# Designing a minibinder against ribonuclease VapC

The target is ribonuclease VapC from Planctomycetota.

Target sequence: MSLYVVDASVGIKWFLPEAGAADALRLQDAHHELHVPTLFDAEVTNVLWKRVRRGDLSRTDADDLVARLPPLPVTRHPQLPLLPTAFEFACRMDRSVYDGLYLALAKHLTGQMVTADERLVNSLAGTPLATFVLLLRDLP

Starting binder sequence: MSAAPPPPEDEKEKPKSRRKIEWLISQILYVLRRYRRSRGGKNDNSPSDEILILLLLRRAKAYKKRAR

Predicted starting complex, target first:
């Protein structure tokens, strides 16, 4: 049983035909535990909104996809207990608190944050935090 | 507010494997509806949605074999 924390860049691939969709769908394997901070839903929704604004997604399809977030088969975690660790990680990585929240949850659960962000993964290489991240295309 | 209610809390208590296959089937049906809606339309994304449907079907089939 593998435990993964899924960021929004990966989760969006379950809904839209983007590069990496096949790898993202492998996360829905029966033997995987999928976890997200509640921020995930806001971030995915914001991606859908940006797609509508730029004309890549109809308003009707975006409304439908937002309605499909609640039944997504993931375990959602409150963010407040994670904030001190998320802030520490954001400062150490020189990245947003949002990235820090996913990583903090992964550390808390002793799992891995799955992300499509190569720069994030590369920036953690050789540090103790490297064990808590996994690039989507490297998903076993 | 009488907007669509959140999913029932008891669905979170089902075996996680059952929730995943149910979601995959629901997603296939949704993307099929999206595919049909966009064919020959102004913003025809049907070729990309056809690929996504095939990937979803492959995942659902593999999932069924492992869940046994």
């Amino acid at each position: 049983m593998s435990l993964y924390v899924v960021d929004a860049s990966v989760g969006i691939k379950w809904f839209l035909p983007e590069a990496g969709a096949a790898d993202a769908l492998r996360l829905q394997d029966a033997h995987h535990e999928l976890h997200v901070p509640t921020l995930f839903d806001a971030e995915v929704t914001n991606v859908l909104w940006k797609r509508v604004r730029r004309g890549d997604l109809s308003r009707t399809d975006a409304d439908d996809l937002v309605a499909r977030l609640p039944p997504l088969p993931v375990t959602r975690h409150p963010q407040l207990p994670l904030l001190p660790t998320a802030f520490e990680f954001a400062c150490r990585m020189d990245r947003s608190v949002y990235d820090g929240l996913y990583l903090a949850l992964a550390k808390h659960l002793t799992g891995q944050m799955v992300t499509a962000d190569e720069r994030l993964v590369n920036s953690l290489a050789g540090t103790p935090l490297a064990t808590f991240v996994l690039l989507l295309r490297d998903l076993p | 507010m009488s907007a669509a209610p959140p999913p029932p809390e008891d669905e979170k208590e089902k075996p996680k494997s059952r929730r995943k296959i149910e979601w995959l089937i629901s997603q296939i049906l949704y993307v099929l509806r999206r595919y049909r809606r966009s064919r020959g339309g102004k913003n025809d994304n049907s070729p990309s949605d056809e690929i996504l449907i095939l990937l979803l079907l492959r995942r659902a089939k593999a999932y069924k074999k492992r869940a046994r």

All structures and changes in binding described here are computed predictions, not laboratory measurements.

## The two helices and the N-terminal loop

Does the L52F variant hold on to the target more tightly?

Prediction: Seemingly yes, by a large margin. In the binder's second helix, L52 rests against target L16 and P17. Phenylalanine keeps those contacts and also reaches target W14, F15 and A21, so its broad ring probably covers this hydrophobic patch more fully. Elsewhere, binder L24 meets target Q28, while binder L55 leaves target A21. This design becomes the parent, on which further mutations are made.

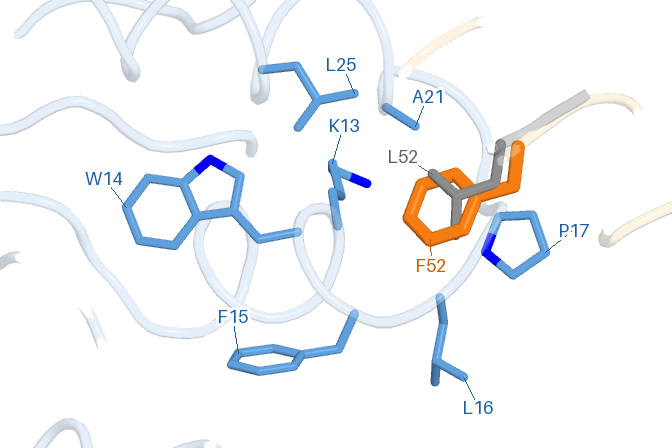
L52F beside target K13, W14, F15, L16, P17, A21 and L25, with the old side chain gray, the new one orange and target residues blue. Each close-up shows one of several predicted models, with close polar atoms joined by dashes; only those that persist from model to model count as bonds in the text.

What is the verdict on K20A/R37Q: tighter, looser, or the same binding?

Prediction: Tighter. Both first-helix positions give up contacts. K20 lies against target Q28, L34 and P73 and hydrogen bonds to the target backbone at D29 and H32, whereas alanine keeps only P73. Q37 lacks arginine's salt bridges to target D61 and D64.

Nearby, binder W23 gains contact with target P71 and a hydrogen bond to the backbone of target R68. Binder K16 moves its hydrogen bond from target T75 to the H32 backbone, and binder R19 loses its hold on target L72 and P73. The helix may settle more favorably, though neither mutation can be credited alone. Both are carried forward.

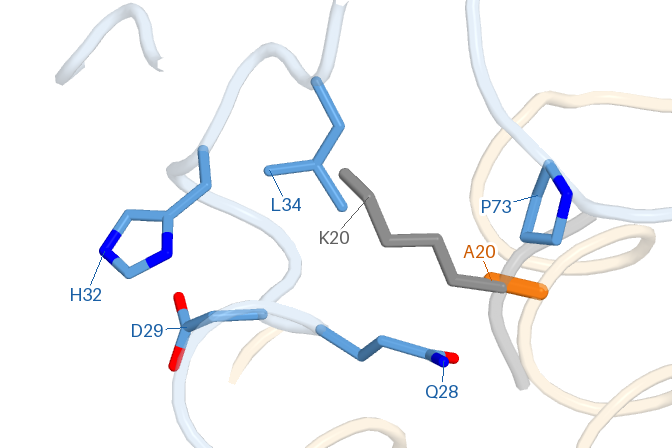
K20A with target Q28, D29, H32, L34 and P73.

Is the S48A variant worth synthesizing if the goal is tighter binding?

Prediction: Probably not; binding looks unchanged. S48, in the second helix, only grazes target P17. Alanine sits more fully against that nonpolar ring, but binder P47 loses contact with target P17 and E18, which may cancel the gain. The parent keeps S48.

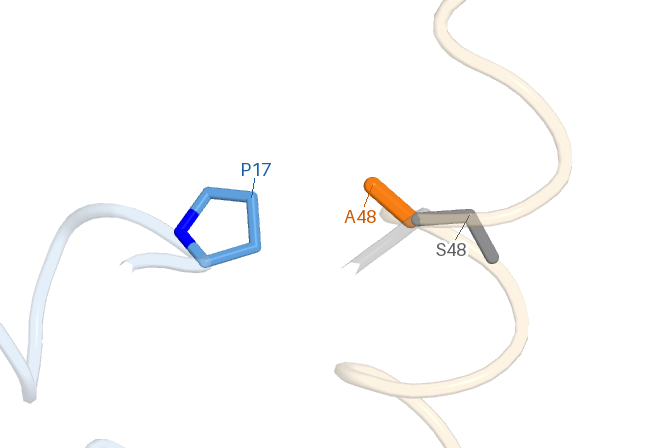
S48A next to target P17.

Does E13Q give the binder a firmer hold?

Prediction: Seemingly not; its grip stays similar. Position 13 lies in the binder's N-terminal loop, where neither glutamate nor its neutral counterpart makes lasting contact with the target. The mutation is not kept.

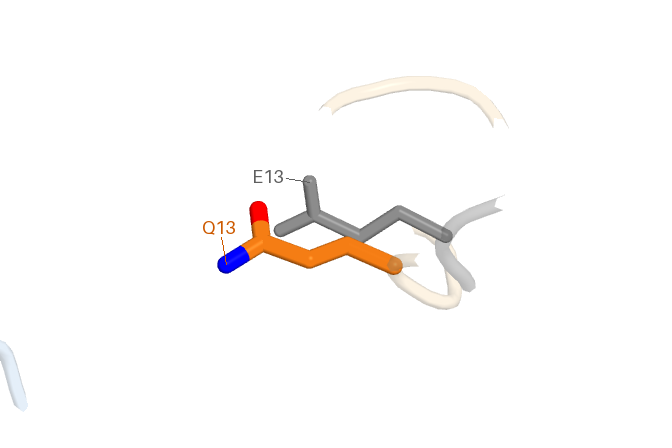
E13Q, with no target residue near enough to draw.

## Around target F15, P17 and R68

Is binding tighter, looser, or the same with W23H?

Prediction: Much looser. From the first helix, W23 spans target W14, F15, P71, L72 and P73 and hydrogen bonds with target R68. With histidine there, the binder cannot be placed reliably, so its new contacts are unknown. The smaller, more polar ring probably cannot fill the space that tryptophan occupies. The parent retains W23.

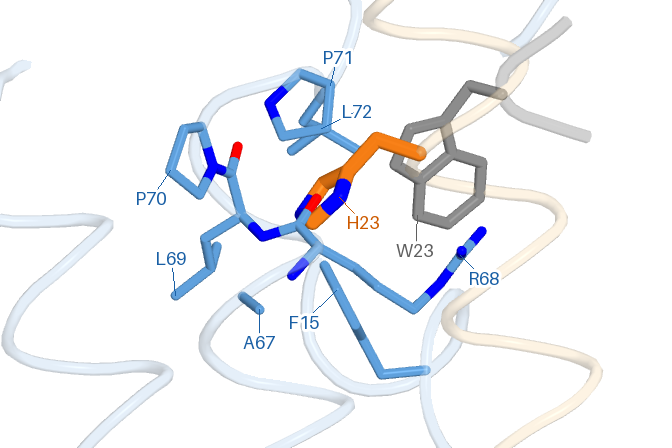
W23H laid onto the parent's pose, with target F15, A67, R68, L69, P70, P71 and L72.

Would S46V/A67N be worth making for a tighter grip?

Prediction: No, it probably binds far worse. At the start of the second helix, S46 hydrogen bonds to the backbone of target P17 and touches target E18. Valine has no hydroxyl and makes no lasting contact. At the helix's other end, position 67 only brushes target A30, whether alanine or asparagine. Losing the serine's contacts is a plausible cause, but the mutations are not tested separately. Neither is kept.

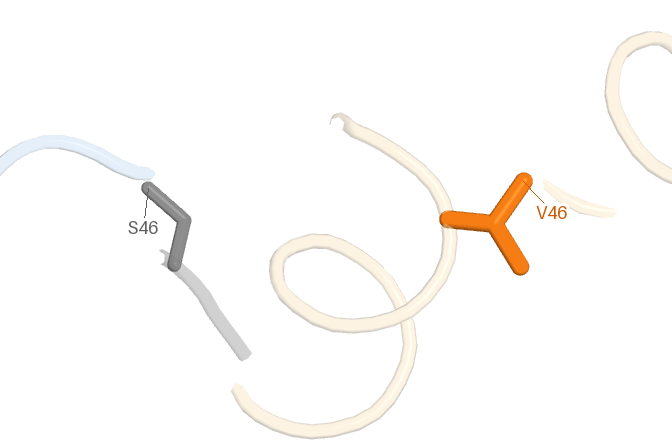
S46V, with the parent laid onto the new pose and no target residue close enough to show.

Does the Y30F variant grip the target more tightly?

Prediction: Seemingly yes. In the first helix, Y30 lies against target D61, D64, L65 and R68 and hydrogen bonds to D61. Phenylalanine loses that bond but preserves the packing. The hydroxyl may not repay the cost of shedding its surrounding water, although the contacts alone do not establish this. Binder S48 also settles against target P17, as binder P47 leaves target P17 and E18. This design is the new parent.

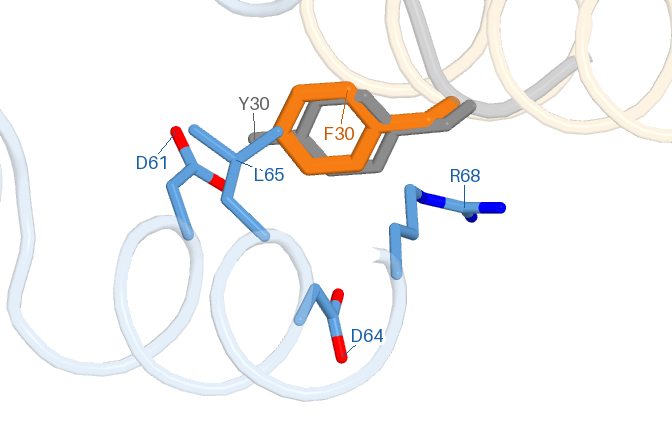
Y30F among target D61, D64, L65 and R68.

What is the call on E9L: tighter, looser, or the same?

Prediction: The same. Neither glutamate nor leucine engages the target steadily from this loop position, so the added hydrophobic surface has no apparent partner. Binder R59 gains a hydrogen bond to the backbone of target L25, without evident benefit. The parent keeps E9.

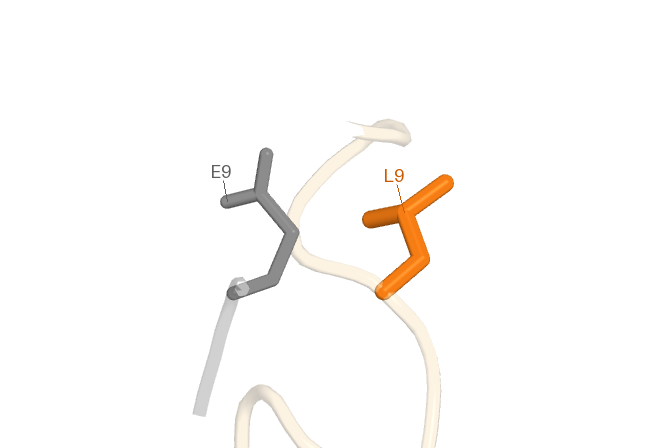
E9L, with the parent laid onto the new pose and no target residue within drawing range.

If tighter binding is the aim, does F52S/L55Y merit synthesis?

Prediction: No, it probably binds much more weakly. In the parent's second helix, F52 covers target W14 through P17 and A21, while L55 touches target A22. The variant has no dependable pose from which to read contacts. Serine removes the ring associated with the earlier large gain, a likely cause, though the bulkier tyrosine could also contribute. Both mutations are dropped.

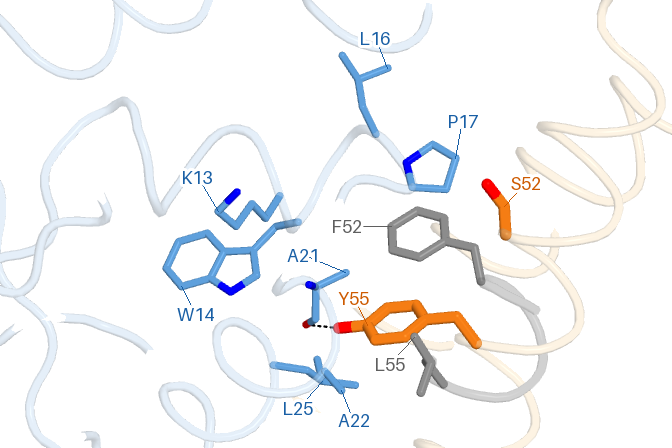
F52S/L55Y with target K13, W14, L16, P17, A21, A22 and L25.

## Along the first helix and its neighbors

Does E22A strengthen the binder's hold?

Prediction: Seemingly not; the hold stays similar. Although it adjoins W23 in the binder's first helix, position 22 makes no persistent target contact as glutamate or alanine. The bond from binder R59 to the target L25 backbone appears again. The parent is unchanged.

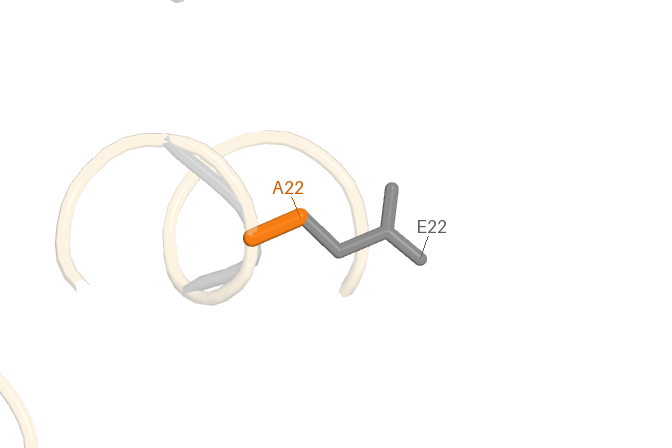
E22A, with no target residue close enough to appear.

Does K16R leave binding tighter, looser, or the same?

Prediction: The same. K16, in the first helix, hydrogen bonds to the backbone of target H32, while arginine bonds to that of target A30. Both side chains are long, positively charged donors, and swapping backbone partners seems an even trade. K16 stays.

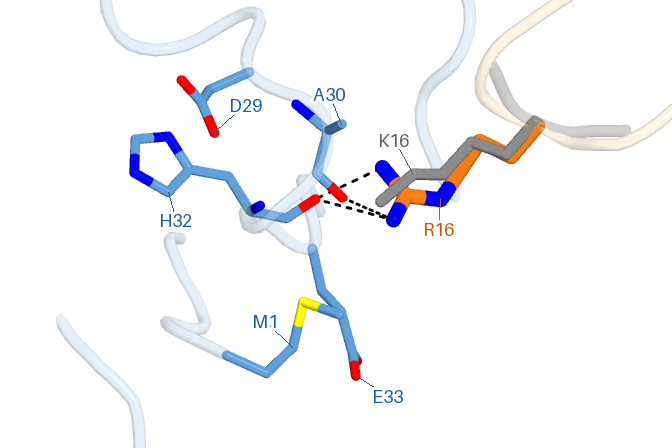
K16R near target M1, D29, A30, H32 and E33.

Is R19L worth synthesizing to get a tighter binder?

Prediction: No, it is likely to bind far worse. In the parent's first helix, R19 only skims target P71, L72 and P73, and leucine skims just P73. Farther off, binder R59 loses its packing against target R26 while bonding to the target L25 backbone. Binder R66 loses its packing against target D29 and a hydrogen bond to target H31. The faint local contacts do not explain so large a drop; the lost charge or the distant shifts may matter. The parent keeps R19.

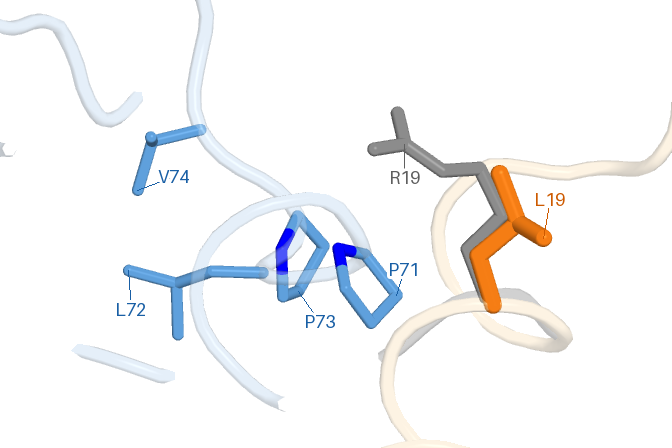
R19L beside target P71, L72, P73 and V74.

Does the P6R/S26G variant hold the target more firmly?

Prediction: Seemingly not; its grip is about the same. Loop position 6 has no stable target contact before or after. In the first helix, S26 hydrogen bonds with target R68, which glycine scarcely reaches. Binder R59 again bonds to the target L25 backbone. The serine's bonds appear dispensable, at least alongside P6R. Neither mutation is carried forward.

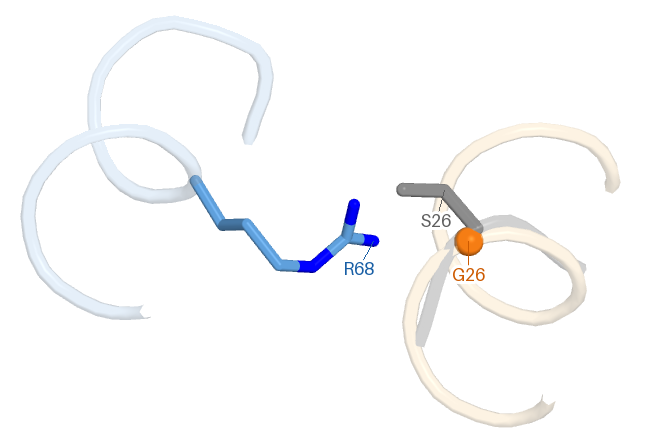
S26G next to target R68.

What is the verdict on A20Y/L56H: tighter, looser, or the same?

Prediction: Far looser. In the first helix, A20 touches only target P73, while tyrosine adds target Q28 and L34 and a hydrogen bond to the P73 backbone. In the second helix, histidine keeps L56's contact with target L25 and bonds to the backbone of target W14. Binder Q27 loses its own bond to that backbone, binder R66 loses a bond to target H31, and binder R59 gains the bond to target L25.

Tyrosine may crowd the first helix, or histidine may be costly to bury where leucine sat, but this design cannot separate the two. The parent stands.

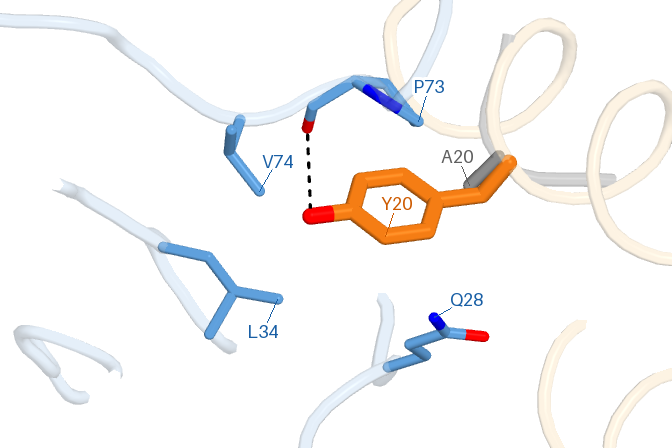
A20Y with target Q28, L34, P73 and V74.

Is E13Q worth making now that the parent carries Y30F?

Prediction: Probably not; binding again looks unchanged. This loop position still forms no steady contact with the target, with or without its negative charge. E13 stays.

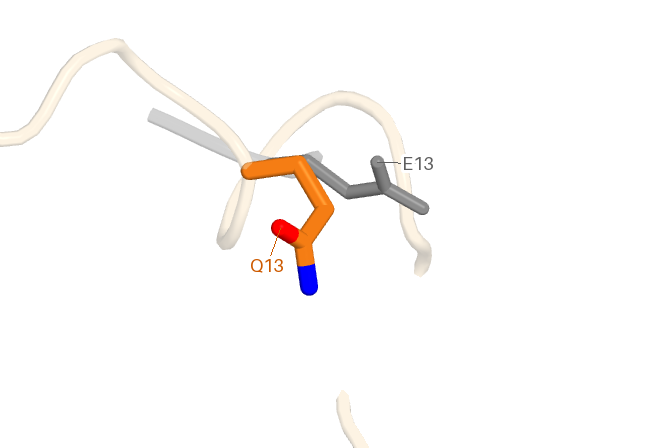
E13Q, with no target residue near enough to be shown.

Does the Q37E variant cling to the target more tightly?

Prediction: Seemingly not; its grip stays similar. Neither glutamine nor glutamate makes lasting target contact from this first-helix position. The original arginine reached target D61 and D64, so repulsion might be expected, but the shorter glutamate perhaps stays clear of them. Binder R59 bonds to the target L25 backbone here too. The mutation is not adopted.

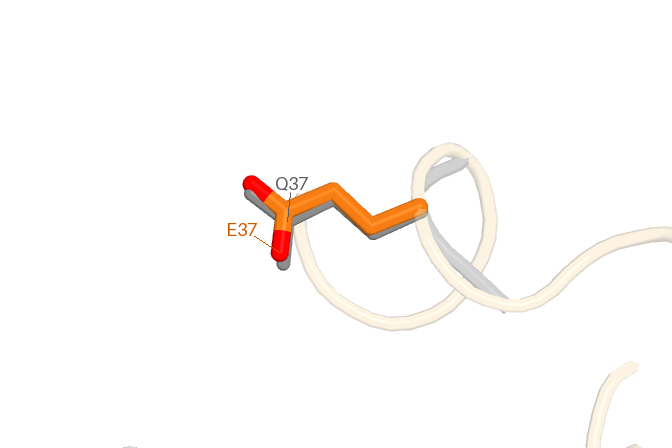
Q37E, with no target residue in drawing range.

## The whole interface

The best design carries K20A/Y30F/R37Q/L52F. It is predicted to bind far more tightly than the starting binder, and its interface is modelled with confidence.

Final binder sequence: MSAAPPPPEDEKEKPKSRRAIEWLISQILFVLRRYRQSRGGKNDNSPSDEIFILLLLRRAKAYKKRAR

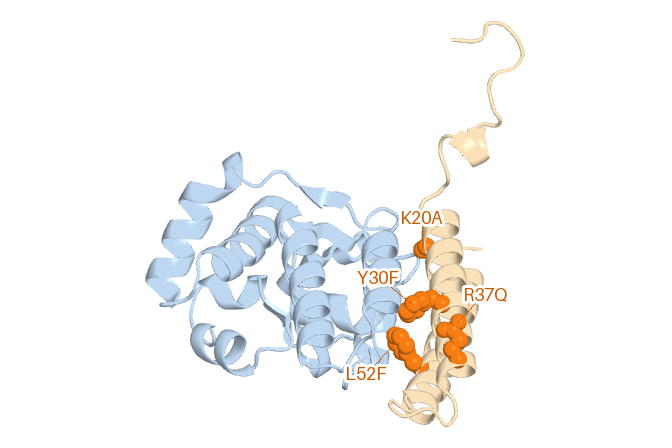
The final complex, with the target pale blue, the binder pale orange and the side chains changed by K20A/Y30F/R37Q/L52F as orange spheres.

What does this target want from a binder?

The predictions favor aromatic side chains at binder positions 23, 30 and 52. W23 bridges target W14 and F15 and the P71 to P73 stretch. F52 covers target W14 through P17 and A21, outperforming leucine. F30 lies against target L65 and its charged neighbors, where it fares better than tyrosine.

Around these rings, the modelled binder sets L55 and L56 against target A22 and L25, and bonds K16 and Q27 to the target backbone. Its arginines meet acidic target residues: R33 pairs with D64, R34 with D61, and R59 and R66 with D29, though none of these arginines is tested by mutation. The predictions also favor keeping binder R19, and prefer a small A20 together with a neutral Q37 to the original pair.

They argue against smaller, more polar replacements such as W23H, against R19L, and against the pairs F52S/L55Y, S46V/A67N and A20Y/L56H. Mutations in the N-terminal loop or at other positions out of contact offer little. Overall, predicted binding benefits more from well-fitted hydrophobic rings than from simply adding hydrogen bonds.